# Side-chain substitutions in a minibinder against glutaredoxin 2

The target was glutaredoxin 2 from Nevskiaceae.

Target sequence: MRLRLIGRPGCHLCEELLEALLAGFPNQAWTIEQVDVDSREDWQRRYGLKIPVLLDDDGSVVCATFFDAEALRDWLAQQGRRSAPAA

Starting binder sequence: QLNGYLEEEVEHEGGIVAIILNKQKPSSKNKFVLRIVSKDKTIPGEKFAELILEKDPNVSPRYASDYDVAVKLKKKDALDSFEYIKKELQ

Co-folded model of the target and the binder:
Amino acid sequence: MRLRLIGRPGCHLCEELLEALLAGFPNQAWTIEQVDVDSREDWQRRYGLKIPVLLDDDGSVVCATFFDAEALRDWLAQQGRRSAPAA
Amino acid sequence: QLNGYLEEEVEHEGGIVAIILNKQKPSSKNKFVLRIVSKDKTIPGEKFAELILEKDPNVSPRYASDYDVAVKLKKKDALDSFEYIKKELQ
Repeated sequence: MRLRLIGRPGCHLCEELLEALLAGFPNQAWTIEQVDVDSREDWQRRYGLKIPVLLDDDGSVVCATFFDAEALRDWLAQQGRRSAPAA
Repeated sequence: QLNGYLEEEVEHEGGIVAIILNKQKPSSKNKFVLRIVSKDKTIPGEKFAELILEKDPNVSPRYASDYDVAVKLKKKDALDSFEYIKKELQ
């Protein structure tokens, strides 16, 4: 499962969101790209006051600012229906 | 009507503070985030947490950094808290 975490170095909520994601879904194989919101001006404008922002492959927001386990469960259920069974 | 995003910038004690009210996610009816940021890092986040708790002692402000505090709010409280913080920091 591929996600992008838009955040900033030293961001406590960013660290907490990542920790909660891994702890809440420990059997899920995550590929998480952590990016600095300040590395691009368009990210800074769009996400800078909302970080951490968790995006899916389509660039859609899964959740922002605070970890949302229900949002993650709903997103995972949607992805599972779209993926080939791993069996 | 709150359309899910308000942003104000104020000067407080010589510093630049951003006050943001946002839906927690686009489909949320009742989940809002109030965020207060000392953009020039001159106002400690403890000030923002204190103001949030003055307005509503039952919420749990959280630190994004030493200068950046966020709190989850229900829709019924969101605008009032945003306006309170803006007034107190002006």

Every structure and outcome here was predicted by computation, and none was measured.

## 1. Glu7Pro

Glu7, in the binder's first strand, only grazed target Leu49. Following its replacement with proline, the binder was predicted to bind about as tightly as the starting design, which remained the incumbent, the best design so far.

Pro7 made no consistent contact with the target, and binder Tyr5 stopped resting against target Lys50. Neither contact seems to have contributed much.

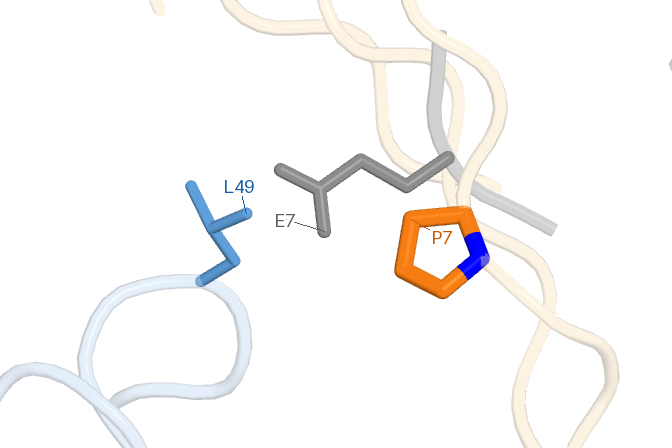
Glu7Pro near target Leu49, with the old side chain in gray, the new one in orange and the target in blue. Throughout, dashed lines are the polar contacts of just the one model drawn; the discussion ignores those that don't recur across predictions.

## 2. Arg62Val

Arg62, in the binder's fourth strand, formed a salt bridge with Glu16 on a target helix and lay against target Phe66. With Arg62Val in place, the binder underperformed the incumbent in the prediction, and arginine was kept.

The mutant could not be placed reliably on the target, so its contacts were unknown. Short, uncharged valine cannot form a salt bridge, which plausibly accounted for the decline.

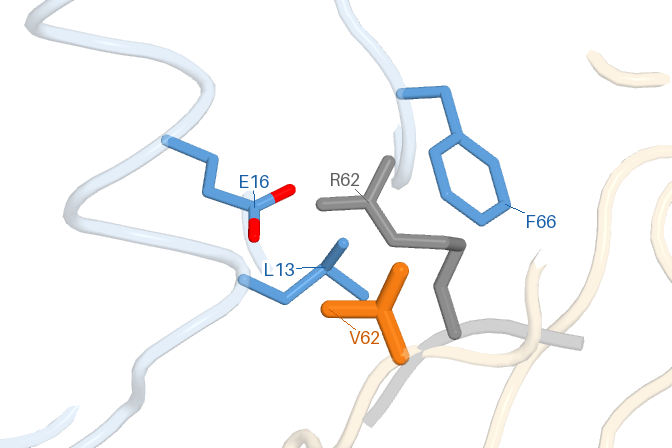
Arg62Val with target Leu13, Glu16 and Phe66.

## 3. Tyr5Trp

Tyr5, in a loop near the binder's N terminus, rested against target Lys50. Against the target, the Tyr5Trp form was predicted to perform on a par with the incumbent, and it was not adopted.

Trp5 met the same lysine. Either aromatic ring can cover the hydrocarbon part of a lysine side chain, and the larger one apparently added little here.

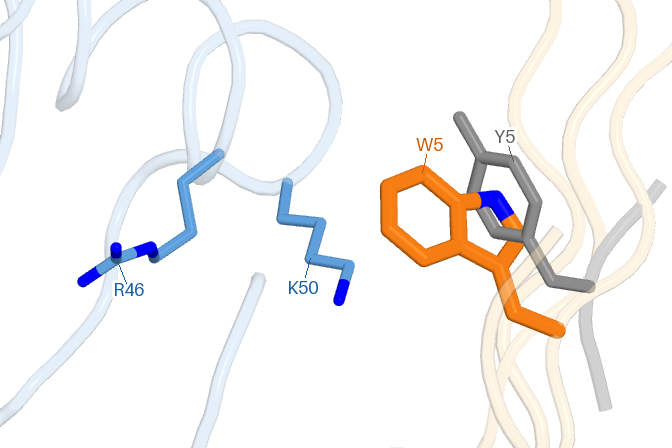
Tyr5Trp with target Arg46 and Lys50.

## 4. Ala70Thr

Ala70, in the binder's fifth strand, touched Phe66 in a target loop. With Ala70Thr, the modelled binder held the target far less firmly, so alanine stayed.

No dependable binding arrangement emerged. Threonine branches close to the backbone and carries a hydroxyl group, so it may have crowded the phenyl ring or brought a polar group into a nonpolar contact.

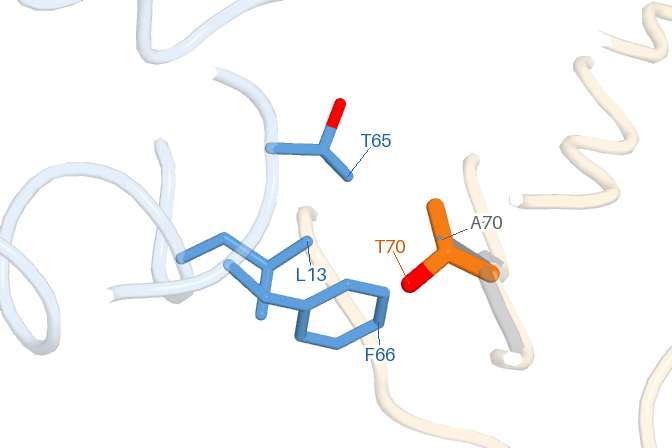
Ala70Thr, superimposed on the earlier design's pose, with target Leu13, Thr65 and Phe66.

## 5. Arg35Glu

Arg35, in the binder's third strand, lay along target Leu49 and hydrogen-bonded to the backbone of target Ile51. As long as Arg35Glu was included, the binder was expected to fall far short of the incumbent, and the substitution was dropped.

The mutant's position on the target was uncertain. Arginine can donate hydrogen bonds to backbone carbonyls, whereas the shorter, negatively charged glutamate cannot. Lost reach, lost bonding and reversed charge could all have contributed.

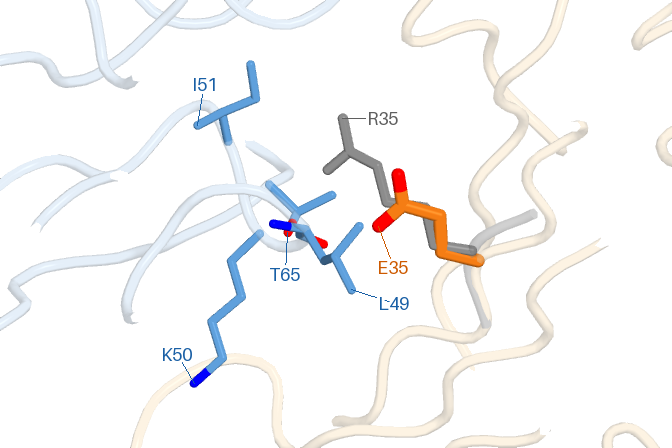
Arg35Glu with target Leu49, Lys50, Ile51 and Thr65.

## 6. Lys72Phe

Lys72, in the binder's fifth strand, leaned against target Phe66. The Lys72Phe mutant was predicted to be affinity-lowering and was set aside.

Pairing two aromatic rings can be favorable, but no trustworthy pose supported such a pairing here. A broad, rigid ring may have fitted poorly where lysine could bend.

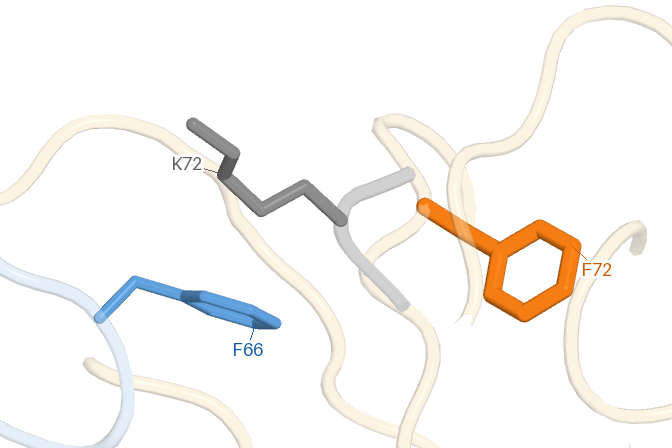
Lys72Phe, superimposed on the earlier design's pose, with target Phe66.

## 7. Ala64Leu

Binder Ala64, in the fourth strand, touched target Leu13 and shared a backbone-to-backbone hydrogen bond with target His12. Following Ala64Leu, the binder was predicted to bind far less tightly, and the incumbent stood.

The prediction did not settle on a bound structure. Two backbones close enough to hydrogen-bond can leave little room for side chains, so leucine was probably too bulky.

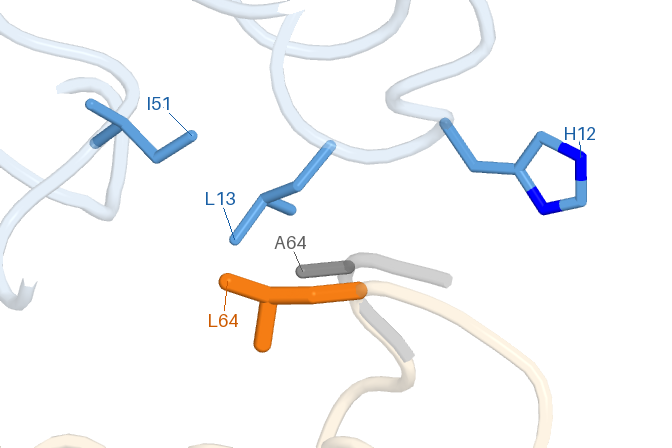
Ala64Leu with target His12, Leu13 and Ile51.

## 8. Val37Trp

Val37, in the binder's third strand, made only glancing contact with target Leu49. With Val37Trp in place, the binder was computed to underperform the incumbent, so valine was retained.

The new contacts could not be read with confidence. A light contact does not always mean there is space to fill, and the large indole ring may have obstructed the target's approach.

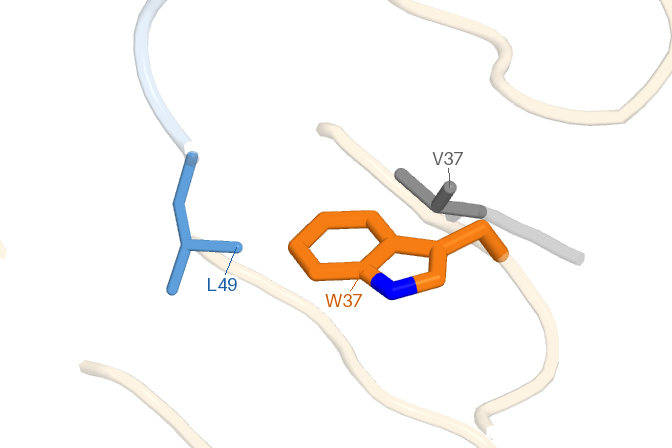
Val37Trp with target Leu49.

## 9. Arg35Asn

Asparagine replaced binder Arg35, which had contacted target Leu49 and the backbone of target Ile51. The Arg35Asn form performed far worse than the incumbent in the prediction and was discarded.

It had no well-defined placement on the target. Because asparagine is neutral, charge reversal was evidently not needed for a large loss at this position. Its amide can donate hydrogen bonds, but it may have been too short to reach arginine's partners.

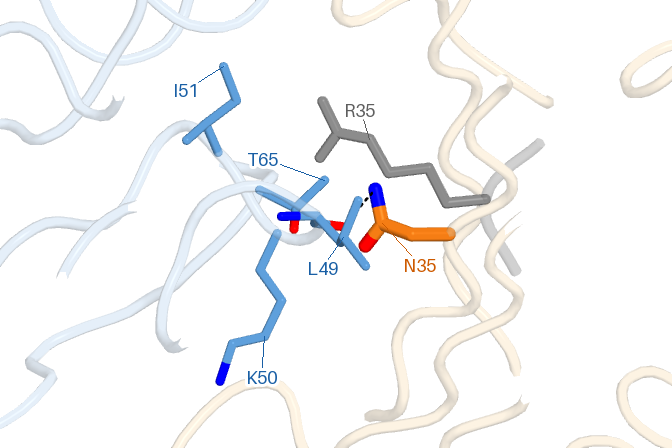
Arg35Asn with target Leu49, Lys50, Ile51 and Thr65.

## 10. Asn22Phe

Asn22, in the binder's second strand, just brushed target Lys50. With Asn22Phe, the modelled binder held the target more firmly, and this mutant became the incumbent.

Phe22 settled against Lys50, and binder Arg35 gained a hydrogen bond to target Thr65. The ring probably gave the lysine's hydrocarbon chain a broader surface than the small amide had, and it may also have helped seat Arg35.

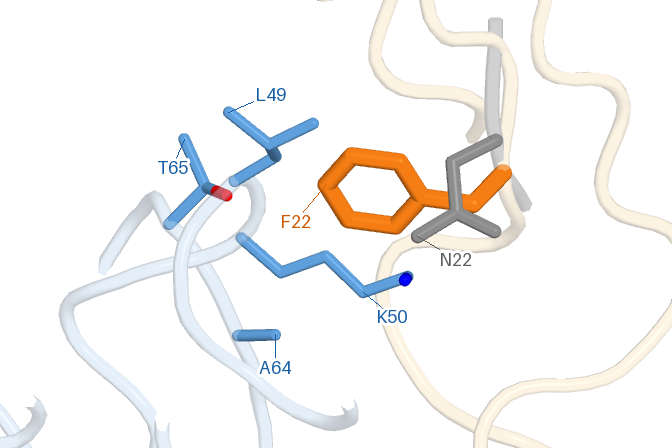
Asn22Phe with target Leu49, Lys50, Ala64 and Thr65.

## 11. Ala64Lys

In the binder now carrying Phe22, lysine replaced Ala64, the neighbor of target His12 and Leu13. As long as Ala64Lys was included, the binder was expected to trail the incumbent by a wide margin, so alanine remained.

No reliable complex was obtained. Flexible, charged lysine had fared as poorly as hydrophobic leucine, which pointed to size as the likely shared problem.

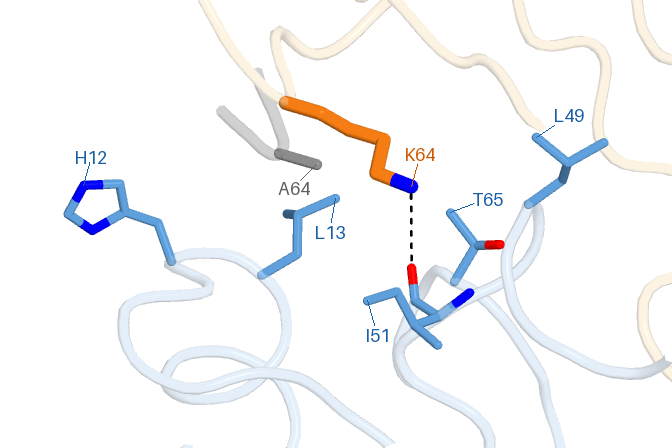
Ala64Lys with target His12, Leu13, Leu49, Ile51 and Thr65.

## 12. Phe22Val

Binder Phe22, which lay against target Lys50, was changed to valine. The prediction classed Phe22Val as strongly affinity-lowering, and phenylalanine was kept.

Val22 had no lasting contact with the target, and the hydrogen bond from binder Arg35 to target Thr65 disappeared. Nonpolar character alone therefore seemed insufficient. Like the original asparagine, valine probably lacked the reach and surface of the ring.

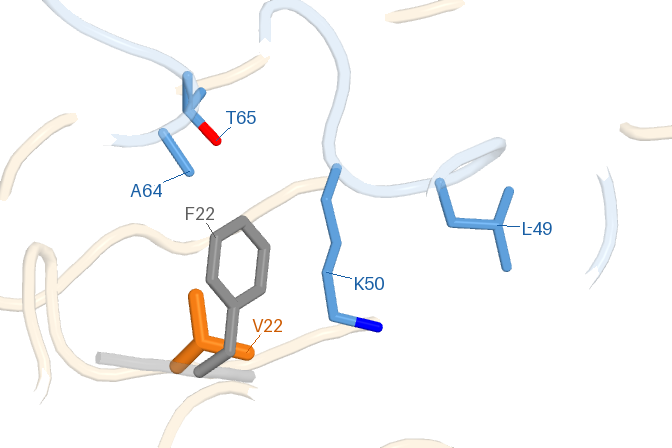
Phe22Val with target Leu49, Lys50, Ala64 and Thr65.

## 13. Arg35Gln

Binder Arg35 now touched target Leu49 and hydrogen-bonded to both target Thr65 and the Ile51 backbone. Following Arg35Gln, the binder was predicted to bind far less tightly, leaving the incumbent unchanged.

The bound arrangement was again unresolved. Glutamine is longer than asparagine and, unlike glutamate, can donate hydrogen bonds, yet all three brought large losses. The site seemed to depend on arginine's combination of length, positive charge and multiple donor groups.

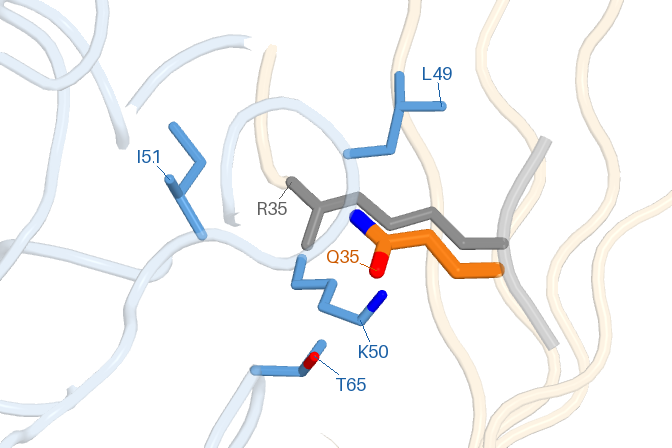
Arg35Gln with target Leu49, Lys50, Ile51 and Thr65.

## 14. Val33Leu

Val33, in the binder's third strand, sat against target Thr65 and Phe66. With Val33Leu in place, the binder was predicted to underperform the incumbent, and valine stayed.

Leu33 touched the same two residues, so the contacts did not explain the decline. Valine's compact shape or its greater preference for strands may have mattered.

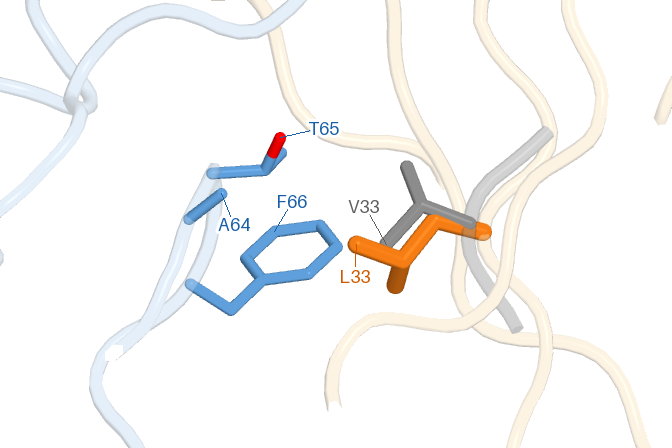
Val33Leu with target Ala64, Thr65 and Phe66.

## 15. Lys25Ser

Lys25, in a binder loop, reached a target helix, where it touched Ala71 and formed a salt bridge with Asp74. Against the target, the Lys25Ser form was predicted to perform far better than the incumbent. It became the new incumbent, carrying both Phe22 and Ser25.

Ser25 nestled against target Cys63 and hydrogen-bonded to target Asp68. Binder Gln24 gained a hydrogen bond to the backbone of target Phe67, and binder Arg62 came into contact with target Leu13, while the backbone bond between binder Ala64 and target His12 was lost. The shorter side chain probably let the loop lie closer to the target, and the resulting contacts apparently outweighed the salt bridge and backbone bond given up.

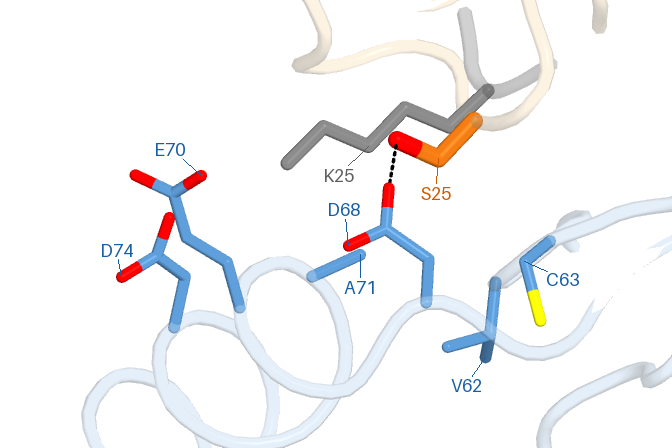
Lys25Ser with target Val62, Cys63, Asp68, Glu70, Ala71 and Asp74.

## 16. Ile20Ala

Ile20, in the binder's second strand, made a hydrophobic contact with target Leu49. With Ile20Ala, the modelled binder held the target far less firmly, so isoleucine was retained.

The mutant found no convincing position on the target. Alanine's single methyl group probably left a gap beside Leu49 that isoleucine had filled.

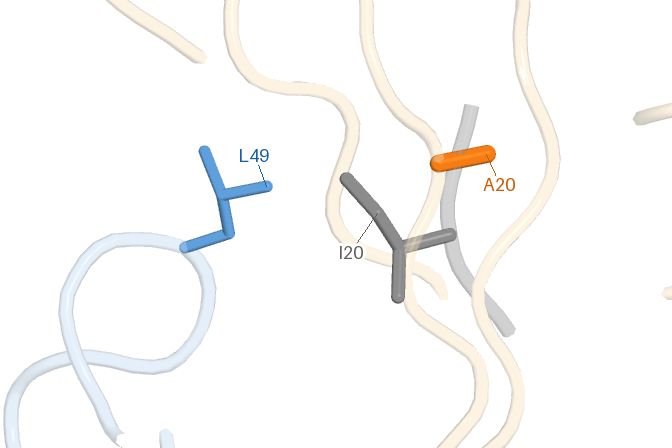
Ile20Ala, superimposed on the earlier design's pose, with target Leu49.

## 17. Lys72Pro

Proline replaced binder Lys72, which still lay against target Phe66. As long as Lys72Pro was included, the binder was expected to outbind the incumbent, and the substitution was adopted.

Pro72 also touched Phe66, so no new partner explained the gain. Proline often disrupts strands, but here its compact ring may have suited a space that phenylalanine did not, while being less mobile than lysine.

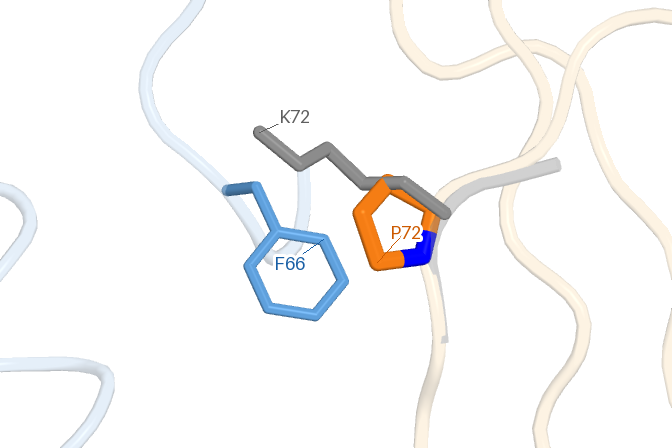
Lys72Pro with target Phe66.

## The final design

The best design overall was Asn22Phe+Lys25Ser+Lys72Pro. It was predicted to bind far better than the starting design, and its interface was modelled with confidence.

Final binder sequence: QLNGYLEEEVEHEGGIVAIILFKQSPSSKNKFVLRIVSKDKTIPGEKFAELILEKDPNVSPRYASDYDVAVPLKKKDALDSFEYIKKELQ

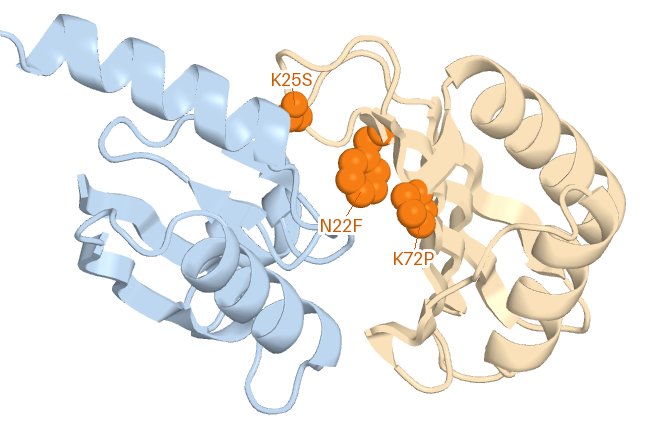
The whole final complex, with the target in pale blue, the binder in pale orange and the side chains that differ from the start as orange spheres.

## What this target wants from a binder

The predictions favored a binder that covered two target loops, Leu49 to Ile51 and Thr65 to Asp68. At the first, they favored a substantial hydrophobic side chain, binder Ile20, against Leu49 and an aromatic ring, binder Phe22, against Lys50. Binder Arg35 linked the two loops through hydrogen bonds, and none of its tested replacements came close.

Around target Phe66, the predictions preferred compact nonpolar residues: binder Val33, Ala70 and Pro72. The long, positively charged binder Arg62 joined them while pairing with target Glu16. At binder position 25, a small polar side chain was favored, with serine meeting target Cys63 and Asp68 as neighboring binder Gln24 bonded to the target backbone.

The predictions argued against shortening binder residues 20, 22, 35 and 62, against adding bulk at 33, 37 and 70, and against phenylalanine at 72. Larger residues at binder position 64 were also strongly disfavored, although they were tested only before Lys25Ser altered the contacts there. The substitutions tried at binder positions 5 and 7 made little predicted difference.